# Fitting a nanobody to ribosomal protein L30e

A surface that mixes charged side chains, hydrophobic patches and exposed backbone poses a chemical problem: a binder must cover the greasy parts without stranding polar groups away from water. The target here, archaeal 50S ribosomal protein L30e, offers such a surface.

Target sequence: MDISVKIKKAETNGNLIIGLNSVMVAVRQGNLSDVILSSNCPGNIRDDVTYTAKLSKVPVADFDGDSSDLGEICRKPFNISVLGLSEKKA

Starting nanobody: DVQLVESGGGLVQPGGSLRLSCAASESISSFYRMAWYRQGPGEQRELVAVISFLGLPTYADSVKGRFTISRDNAKNMVYLLMSNLRPEDTAVYYCNRGPSGPWGQGTQVTVSS

Predicted complex (target, then binder):
């Protein structure tokens, strides 16, 4: 199952965390399954996110597409460089 | 509520292999990360391996290269394939979604020299 299919499923179920600030909060709270970065994510942001996710044992995946492609997959009218896949709590 | 039942443990010689299974009593969400933890005699419970929604594994340094976590969402199963087992891997192994309970009974793995 490729990453695009899983992102679309997460979008449908309301399991997306969008944007750097929201993703970083979620990583620290332990509410995140994965972090996904666009191919054109700025290097300083990529480094910060990767470091923080590693400390929380959250894997970081590279999306095979730029921030415009990632926005489209998420059905948003804006570019997305940093995306999180969240766990819902009961 | 979801109950998680661990199985597949046993007594094994050093260098041996075991595959642990984690069965859910109800469907588990495909968006949840799943993890294996272990607790040795007199030790605190520690994280061993995590499998994310994307299917990406993360391992504790002590087991990296020897253990493999996987999930089968269609069967509501999570597995831990343990290879090249050592006496220090002796522990009760638990599967869970996160570090907070509730915990099942676990499955005992004993690596006897």
């Amino acid at each position: 199952m490729d990453i695009s299919v899983k992102i679309k499923k997460a979008e449908t179920n309301g399991n997306l965390i969008i944007g750097l600030n929201s993703v970083m909060v979620a990583v620290r709270q332990g509410n995140l399954s994965d972090v996904i970065l666009s191919s054109n994510c700025p290097g300083n942001i990529r480094d910060d996110v990767t470091y923080t996710a590693k400390l929380s044992k959250v894997p970081v995946a590279d999306f095979d597409g730029d921030s415009s492609d990632l926005g489209e997959i998420c059905r948003k009218p804006f570019n997305i460089s940093v995306l999180g896949l969240s766990e819902k709590k009961a | 509520d979801v109950q998680l039942v661990e199985s597949g443990g046993g007594l094994v010689q050093p260098g041996g292999s075991l595959r642990l299974s984690c069965a859910a009593s109800e469907s588990i969400s495909s968006f949840y990360r799943m993890a294996w933890y272990r607790q040795g005699p007199g030790e605190q419970r520690e994280l061993v391996a995590v499998i994310s929604f994307l299917g990406l594994p993360t391992y504790a340094d002590s087991v990296k290269g020897r253990f493999t976590i996987s999930r089968d969402n269609a069967k509501n199963m999570v597995y831990l394939l343990m290879s090249n087992l050592r006496p220090e891997d002796t522990a009760v192994y638990y599967c869970n979604r996160g570090p907070s309970g509730p915990w099942g009974q676990g499955t005992q793995v004993t690596v006897s020299s």

Residues are numbered sequentially along each chain, without an antibody numbering scheme. Every structure and every verdict on binding is computed, and none is measured. Each round alters the running best, and its replacements carry forward only if the prediction improves.

## 1. What do F31I in CDR1 and T58V in CDR2 do?

The model finds this variant far more likely to bind, and it becomes the running best. Binder T58 rested against target K57, while valine, with a methyl in place of the hydroxyl, also touches target P59. That plausibly suits the nonpolar proline ring and lysine stem. Binder position 31 only grazes target E87 either way, and binder L54 loses a backbone hydrogen bond to target D34. Neither replacement can take sole credit.

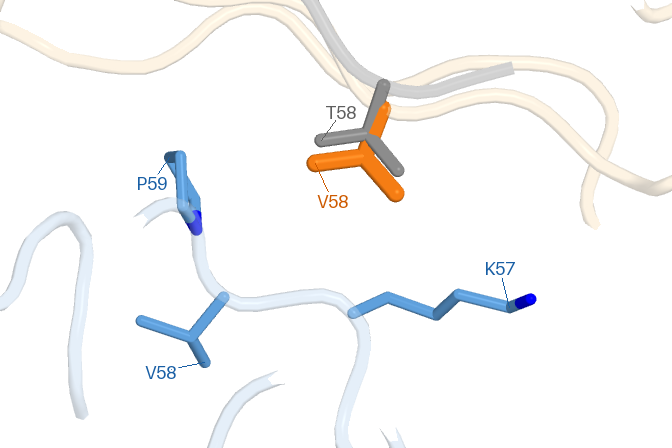
T58V beside target K57, V58 and P59, with the old side chain gray, the new one orange and target residues blue. Here and below, any dashes link polar atoms that lie close in one sampled model; the text goes by what most predictions agree on, which may be fewer bonds.

## 2. How do Y32D in CDR1 and L54K in CDR2 fare?

Predicted binding is far worse, with no reliable pose. In the running best, binder Y32 lies against target A10, N15, S33, L85, S86 and E87, hydrogen bonding to N15 and, through backbone, S33. Binder L54 nestles among target K6, D34, I36 and L85. Both new charges may be unwelcome: aspartate near target E87, lysine near target K6.

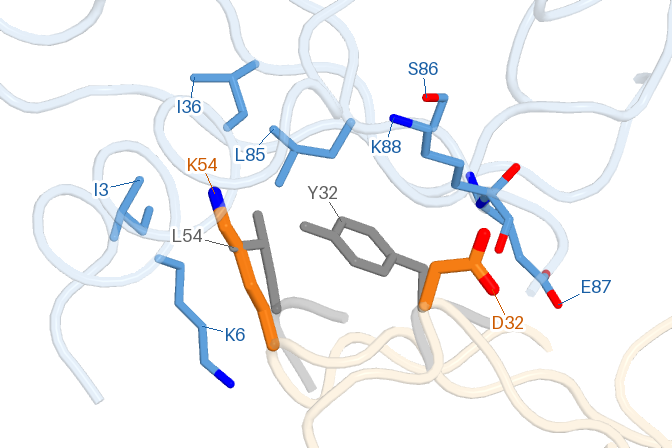
Y32D and L54K laid onto the earlier pose, near target K6, I36, L85 and E87.

## 3. What follows from Y32L and F53Q, with R97G in CDR3?

The variant is much less likely to bind, by the model. Binder L32 reaches only target E87. In CDR2, binder F53 touched target K6 and L85 and made backbone hydrogen bonds to K6, S33 and D34, whereas glutamine engages only S33. Glycine also removes the salt bridge from binder R97 to target E87, so three sets of contacts shrink together.

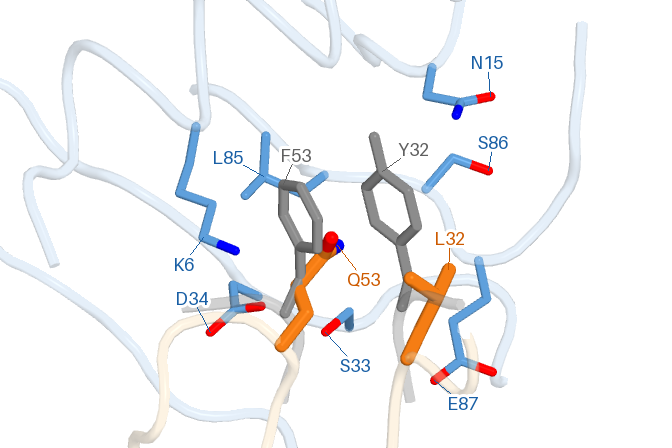
Y32L and F53Q with target K6, N15, S33, D34, L85 and E87.

## 4. What about F53G and Y59H, both in CDR2?

Binding is predicted to be much worse, and the model cannot place the nanobody with confidence. Binder Y59 only brushed target K57, making F53G the stronger suspect. Glycine removes the ring that met target K6 and L85 and may loosen the hydrogen-bonding backbone.

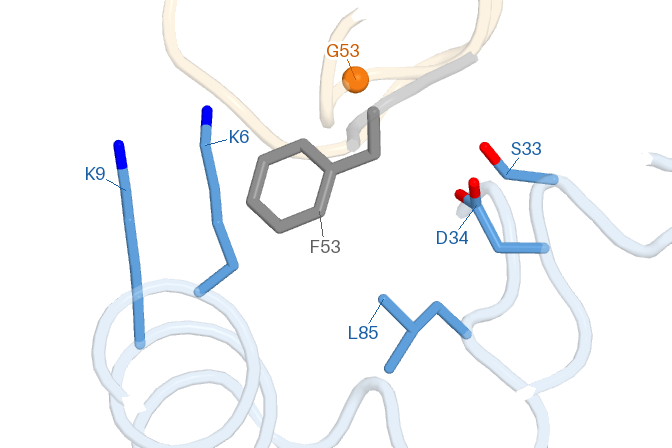
F53G laid onto the earlier pose, near target K6, S33, D34 and L85.

## 5. How does the model take S30K, Y32A and S52T?

It predicts far worse binding and finds no dependable pose. In CDR1, alanine strips away binder Y32's broad contact, and K30 adds positive charge near target K9. In CDR2, binder S52 hydrogen bonded to target D34 and touched P59. Threonine keeps a hydroxyl, though its methyl might crowd that spot.

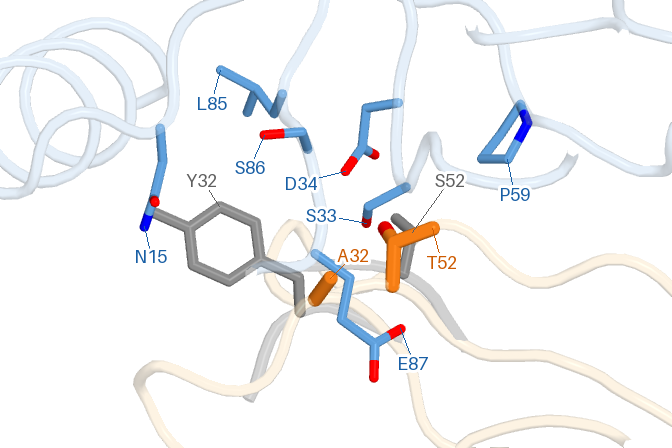
Y32A and S52T laid onto the earlier pose, near target N15, D34, P59 and E87.

## 6. What happens with S52R and L54A in CDR2?

The modelled chance of binding falls sharply, leaving no trustworthy pose. Arginine could in principle pair with target D34, but may be too long for the serine's place. Alanine probably cannot fill the space binder L54 occupied beside target I36 and L85.

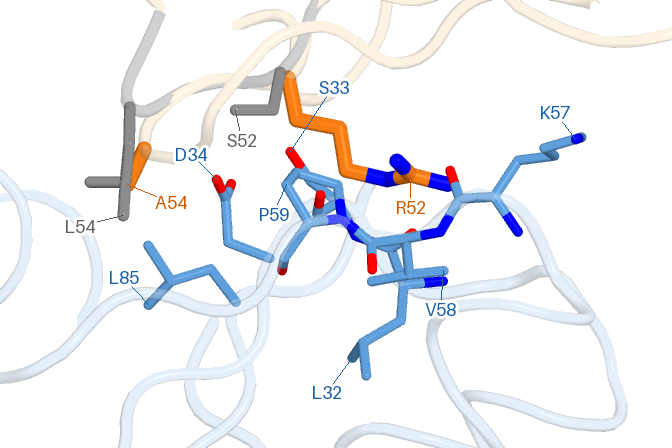
S52R and L54A laid onto the earlier pose, near target D34, P59 and L85.

## 7. Where do Y32F, F53I and L54F lead?

This trio is predicted to bind far worse. Binder F32 keeps most of tyrosine's neighbours and gains a backbone hydrogen bond to target E87, but loses A10 and the bonds to N15 and S33. Binder I53 merely touches target K6, without the former backbone bonds. Binder F54 adds target I3 and A61, while binder L56 leaves target P59. Extra hydrophobic reach apparently does not offset these losses.

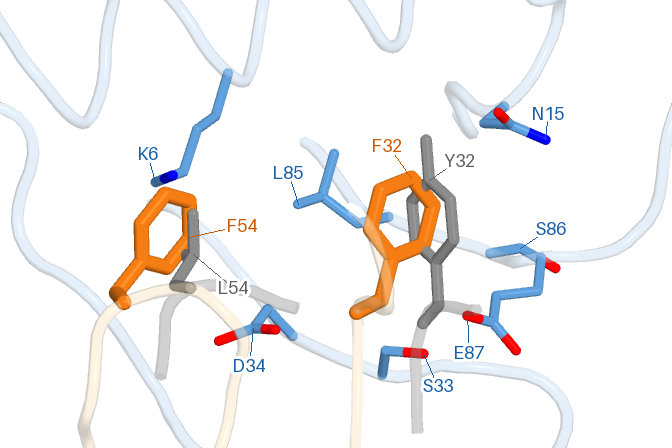
Y32F and L54F with target K6, N15, S33, D34, L85 and E87.

## 8. What do S30G, G55E and G98N bring, one in each CDR?

The design is more likely to bind, by the model, and all three carry forward. Binder G55 had no lasting contact, whereas E55 forms a salt bridge with target K6, a plausible source of the gain. Binder position 30 trades a glancing touch of target K9 for one of E87, and position 98 still makes no consistent contact. Binder R33 also gains a hydrogen bond to the backbone of target K57.

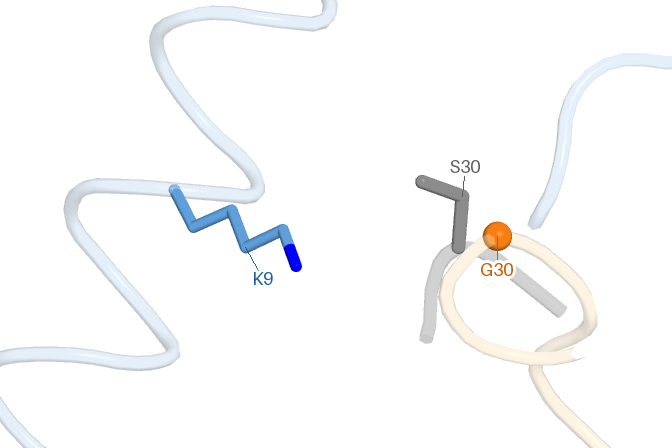
S30G near target K9.

## 9. How do F53H and V58Y in CDR2 compare?

Predicted binding drops steeply, and no convincing pose emerges. Histidine is more polar than phenylalanine and may sit less well against target L85 and the stem of K6. Tyrosine may be too bulky where binder V58 met target K57 and P59.

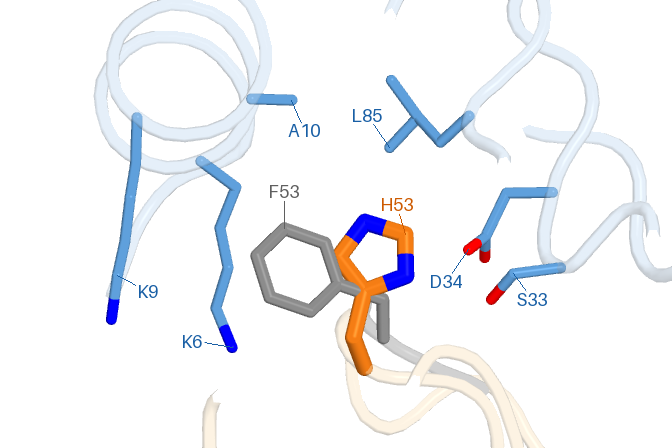
F53H laid onto the earlier pose, near target K6, S33, D34 and L85.

## 10. What comes of I31R, S52I and L56N?

The model rates binding far less likely and settles on no firm pose. Binder I31 hardly met target E87, so the CDR2 replacements are easier to interpret. Isoleucine lacks binder S52's hydroxyl for target D34, and asparagine puts a polar amide where binder L56 covered target P59.

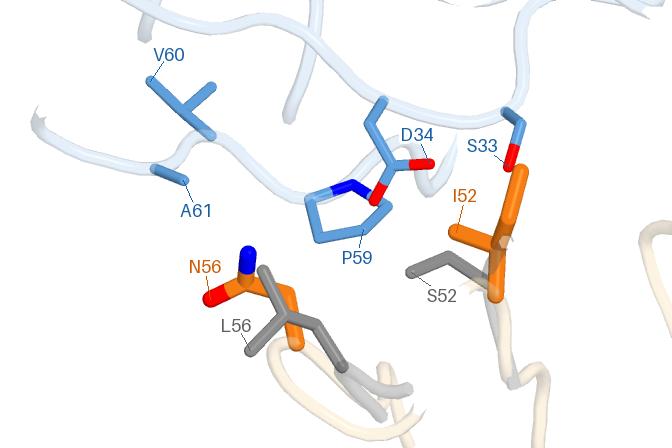
S52I and L56N laid onto the earlier pose, near target D34, P59 and A61.

## 11. What is the effect of R33Y in CDR1 with L54A in CDR2?

Far worse binding is predicted, without a credible pose. Binder R33 hydrogen bonded to the backbone of target S56 and K57, an arrangement tyrosine is unlikely to reproduce. L54A again removes hydrophobic bulk, but both its appearances have companions, so its own cost is unknown.

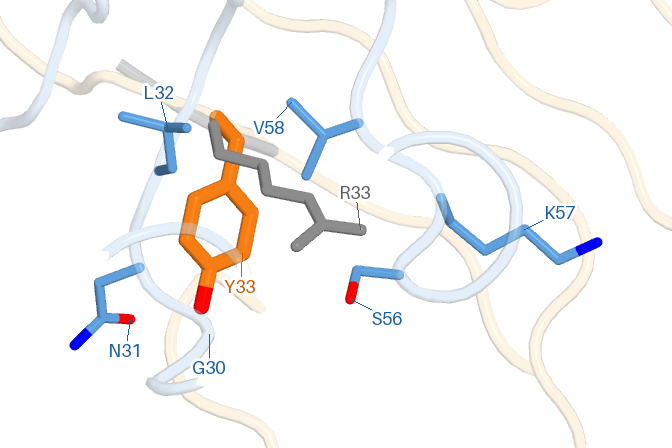
R33Y laid onto the earlier pose, near target L32, S56 and K57.

## 12. What do Y32T in CDR1 and S52K in CDR2 change?

The computed likelihood of binding is much lower, and the pose is uncertain. Threonine has a hydroxyl but probably cannot span target N15 to E87 as binder Y32 did. Lysine complements target D34 in charge yet, like arginine, may not fit.

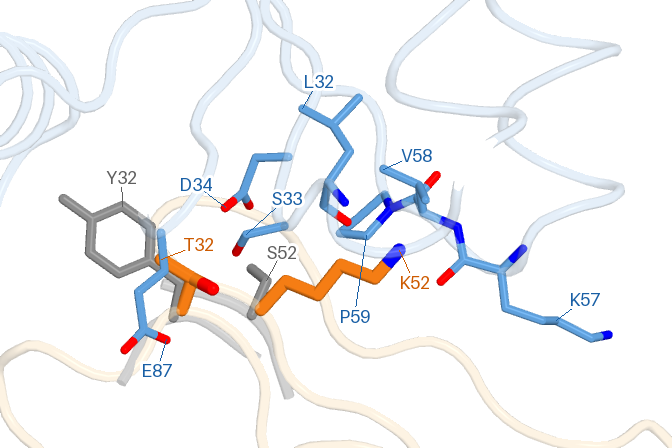
Y32T and S52K laid onto the earlier pose, near target S33, D34, P59 and E87.

## 13. How do M34L in CDR1 and V58A in CDR2 turn out?

The pair is predicted to bind better and joins the running best. Binder position 34 has no persistent target contact before or after. Binder A58 still touches target K57 and P59, and K57 gains a backbone hydrogen bond with binder Y59 and a salt bridge with framework D61. The smaller side chain may allow a closer approach, although M34L could contribute indirectly. Binder F53 loses contact with target L85.

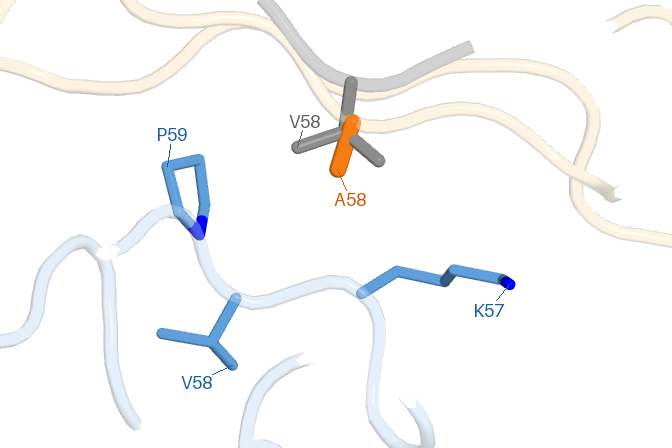
V58A beside target K57, V58 and P59.

## 14. What about S52D and L56W in CDR2?

By the model, binding becomes far less likely, with no secure pose. Aspartate at binder position 52 would face target D34, probably turning a hydrogen bond into repulsion. Tryptophan may overfill the place where binder L56 lay on target P59 and A61.

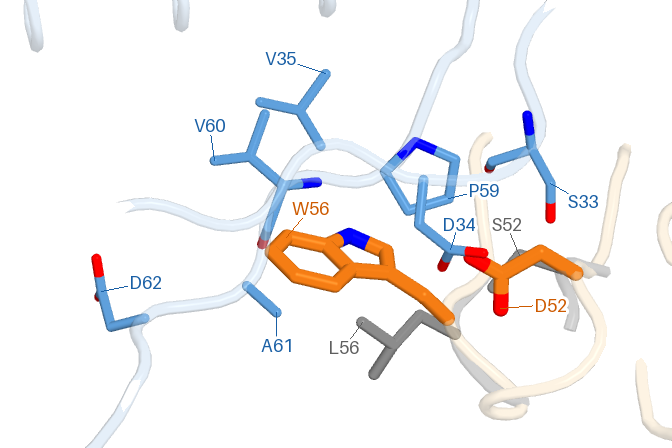
L56W and S52D laid onto the earlier pose, near target D34, P59 and A61.

## 15. What results from Y32D in CDR1 and S52P in CDR2?

The prediction is for much worse binding, and the nanobody's placement is unresolved. Aspartate again replaces the binder's ring near target E87. Proline cannot donate serine's hydrogen bond to target D34 and may distort the loop.

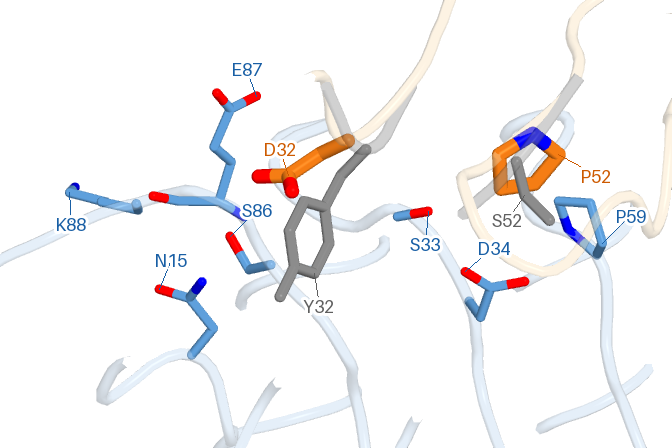
Y32D and S52P laid onto the earlier pose, near target N15, D34, P59 and E87.

## 16. How do Y32N and R33V in CDR1 fare?

Modelled binding is far worse, with no reliable pose to inspect. Asparagine can hydrogen bond but lacks tyrosine's broad face. Valine's side chain cannot replace binder R33's bonds, now to the backbone of target L32 and K57.

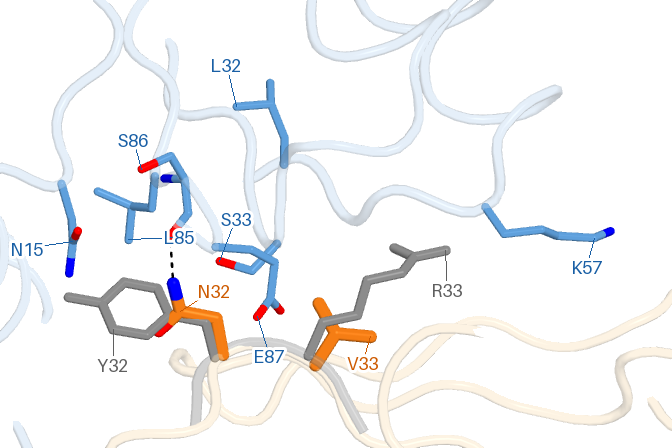
Y32N and R33V with target N15, L32, S33, K57 and E87.

## 17. What do V50D and Y59E in CDR2 do?

The variant is much less likely to bind, by the model, and has no well-defined pose. Binder V50 skimmed target K57, and binder Y59 formed a backbone hydrogen bond with it. Acids near a lysine look attractive, so these contacts do not explain the result.

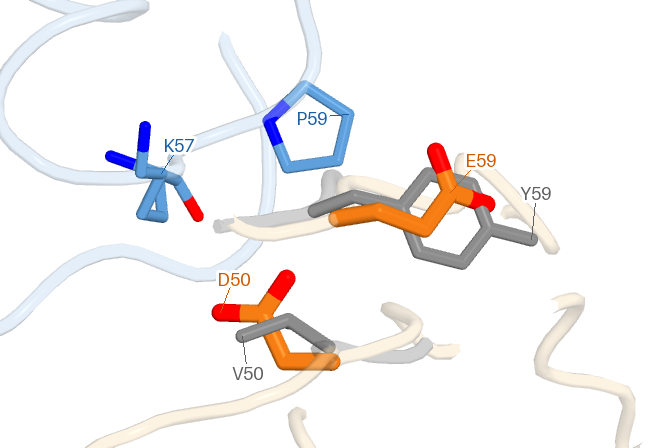
Y59E and V50D laid onto the earlier pose, near target K57 and P59.

## What this target wants

The best design overall comes from round 13. It carries S30G, F31I, M34L, G55E, T58A and G98N, has a confidently modelled interface, and is predicted to bind far better than the start.

Final nanobody: DVQLVESGGGLVQPGGSLRLSCAASESISGIYRLAWYRQGPGEQRELVAVISFLELPAYADSVKGRFTISRDNAKNMVYLLMSNLRPEDTAVYYCNRNPSGPWGQGTQVTVSS

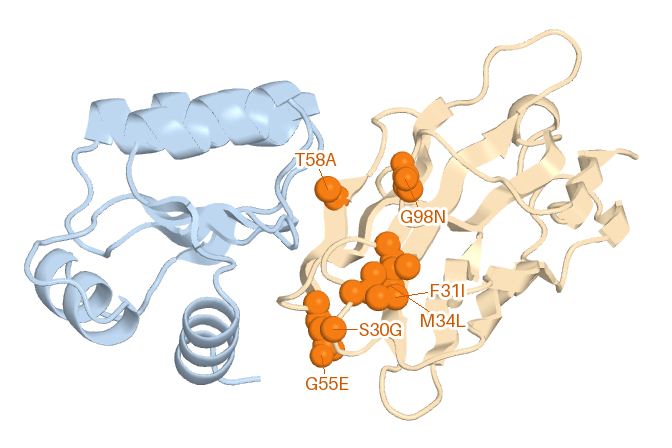
The final complex, target pale blue and binder pale orange, with side chains that differ from the start as orange spheres.

Because replacements always came in groups, each position's preference is an inference. In CDR1, the predictions favor tyrosine at binder position 32, covering target L85 to E87 while bonding to N15, and arginine at 33, reaching target backbone.

In CDR2, they favor a small hydroxyl at binder position 52 for target D34, and phenylalanine at 53 with its backbone bonds intact. Leucines suit 54, against target I36 and L85, and 56, against target P59 and A61. A small nonpolar side chain suits 58.

Favored charge pairs join binder E55 to target K6, binder D61 to target K57, and binder R97 to target E87, although binder K64 remains near the like-charged target K54. The predictions argue against removing binder Y32's ring, crowding position 52, shrinking or charging position 54, and adding a charge merely because its opposite lies nearby.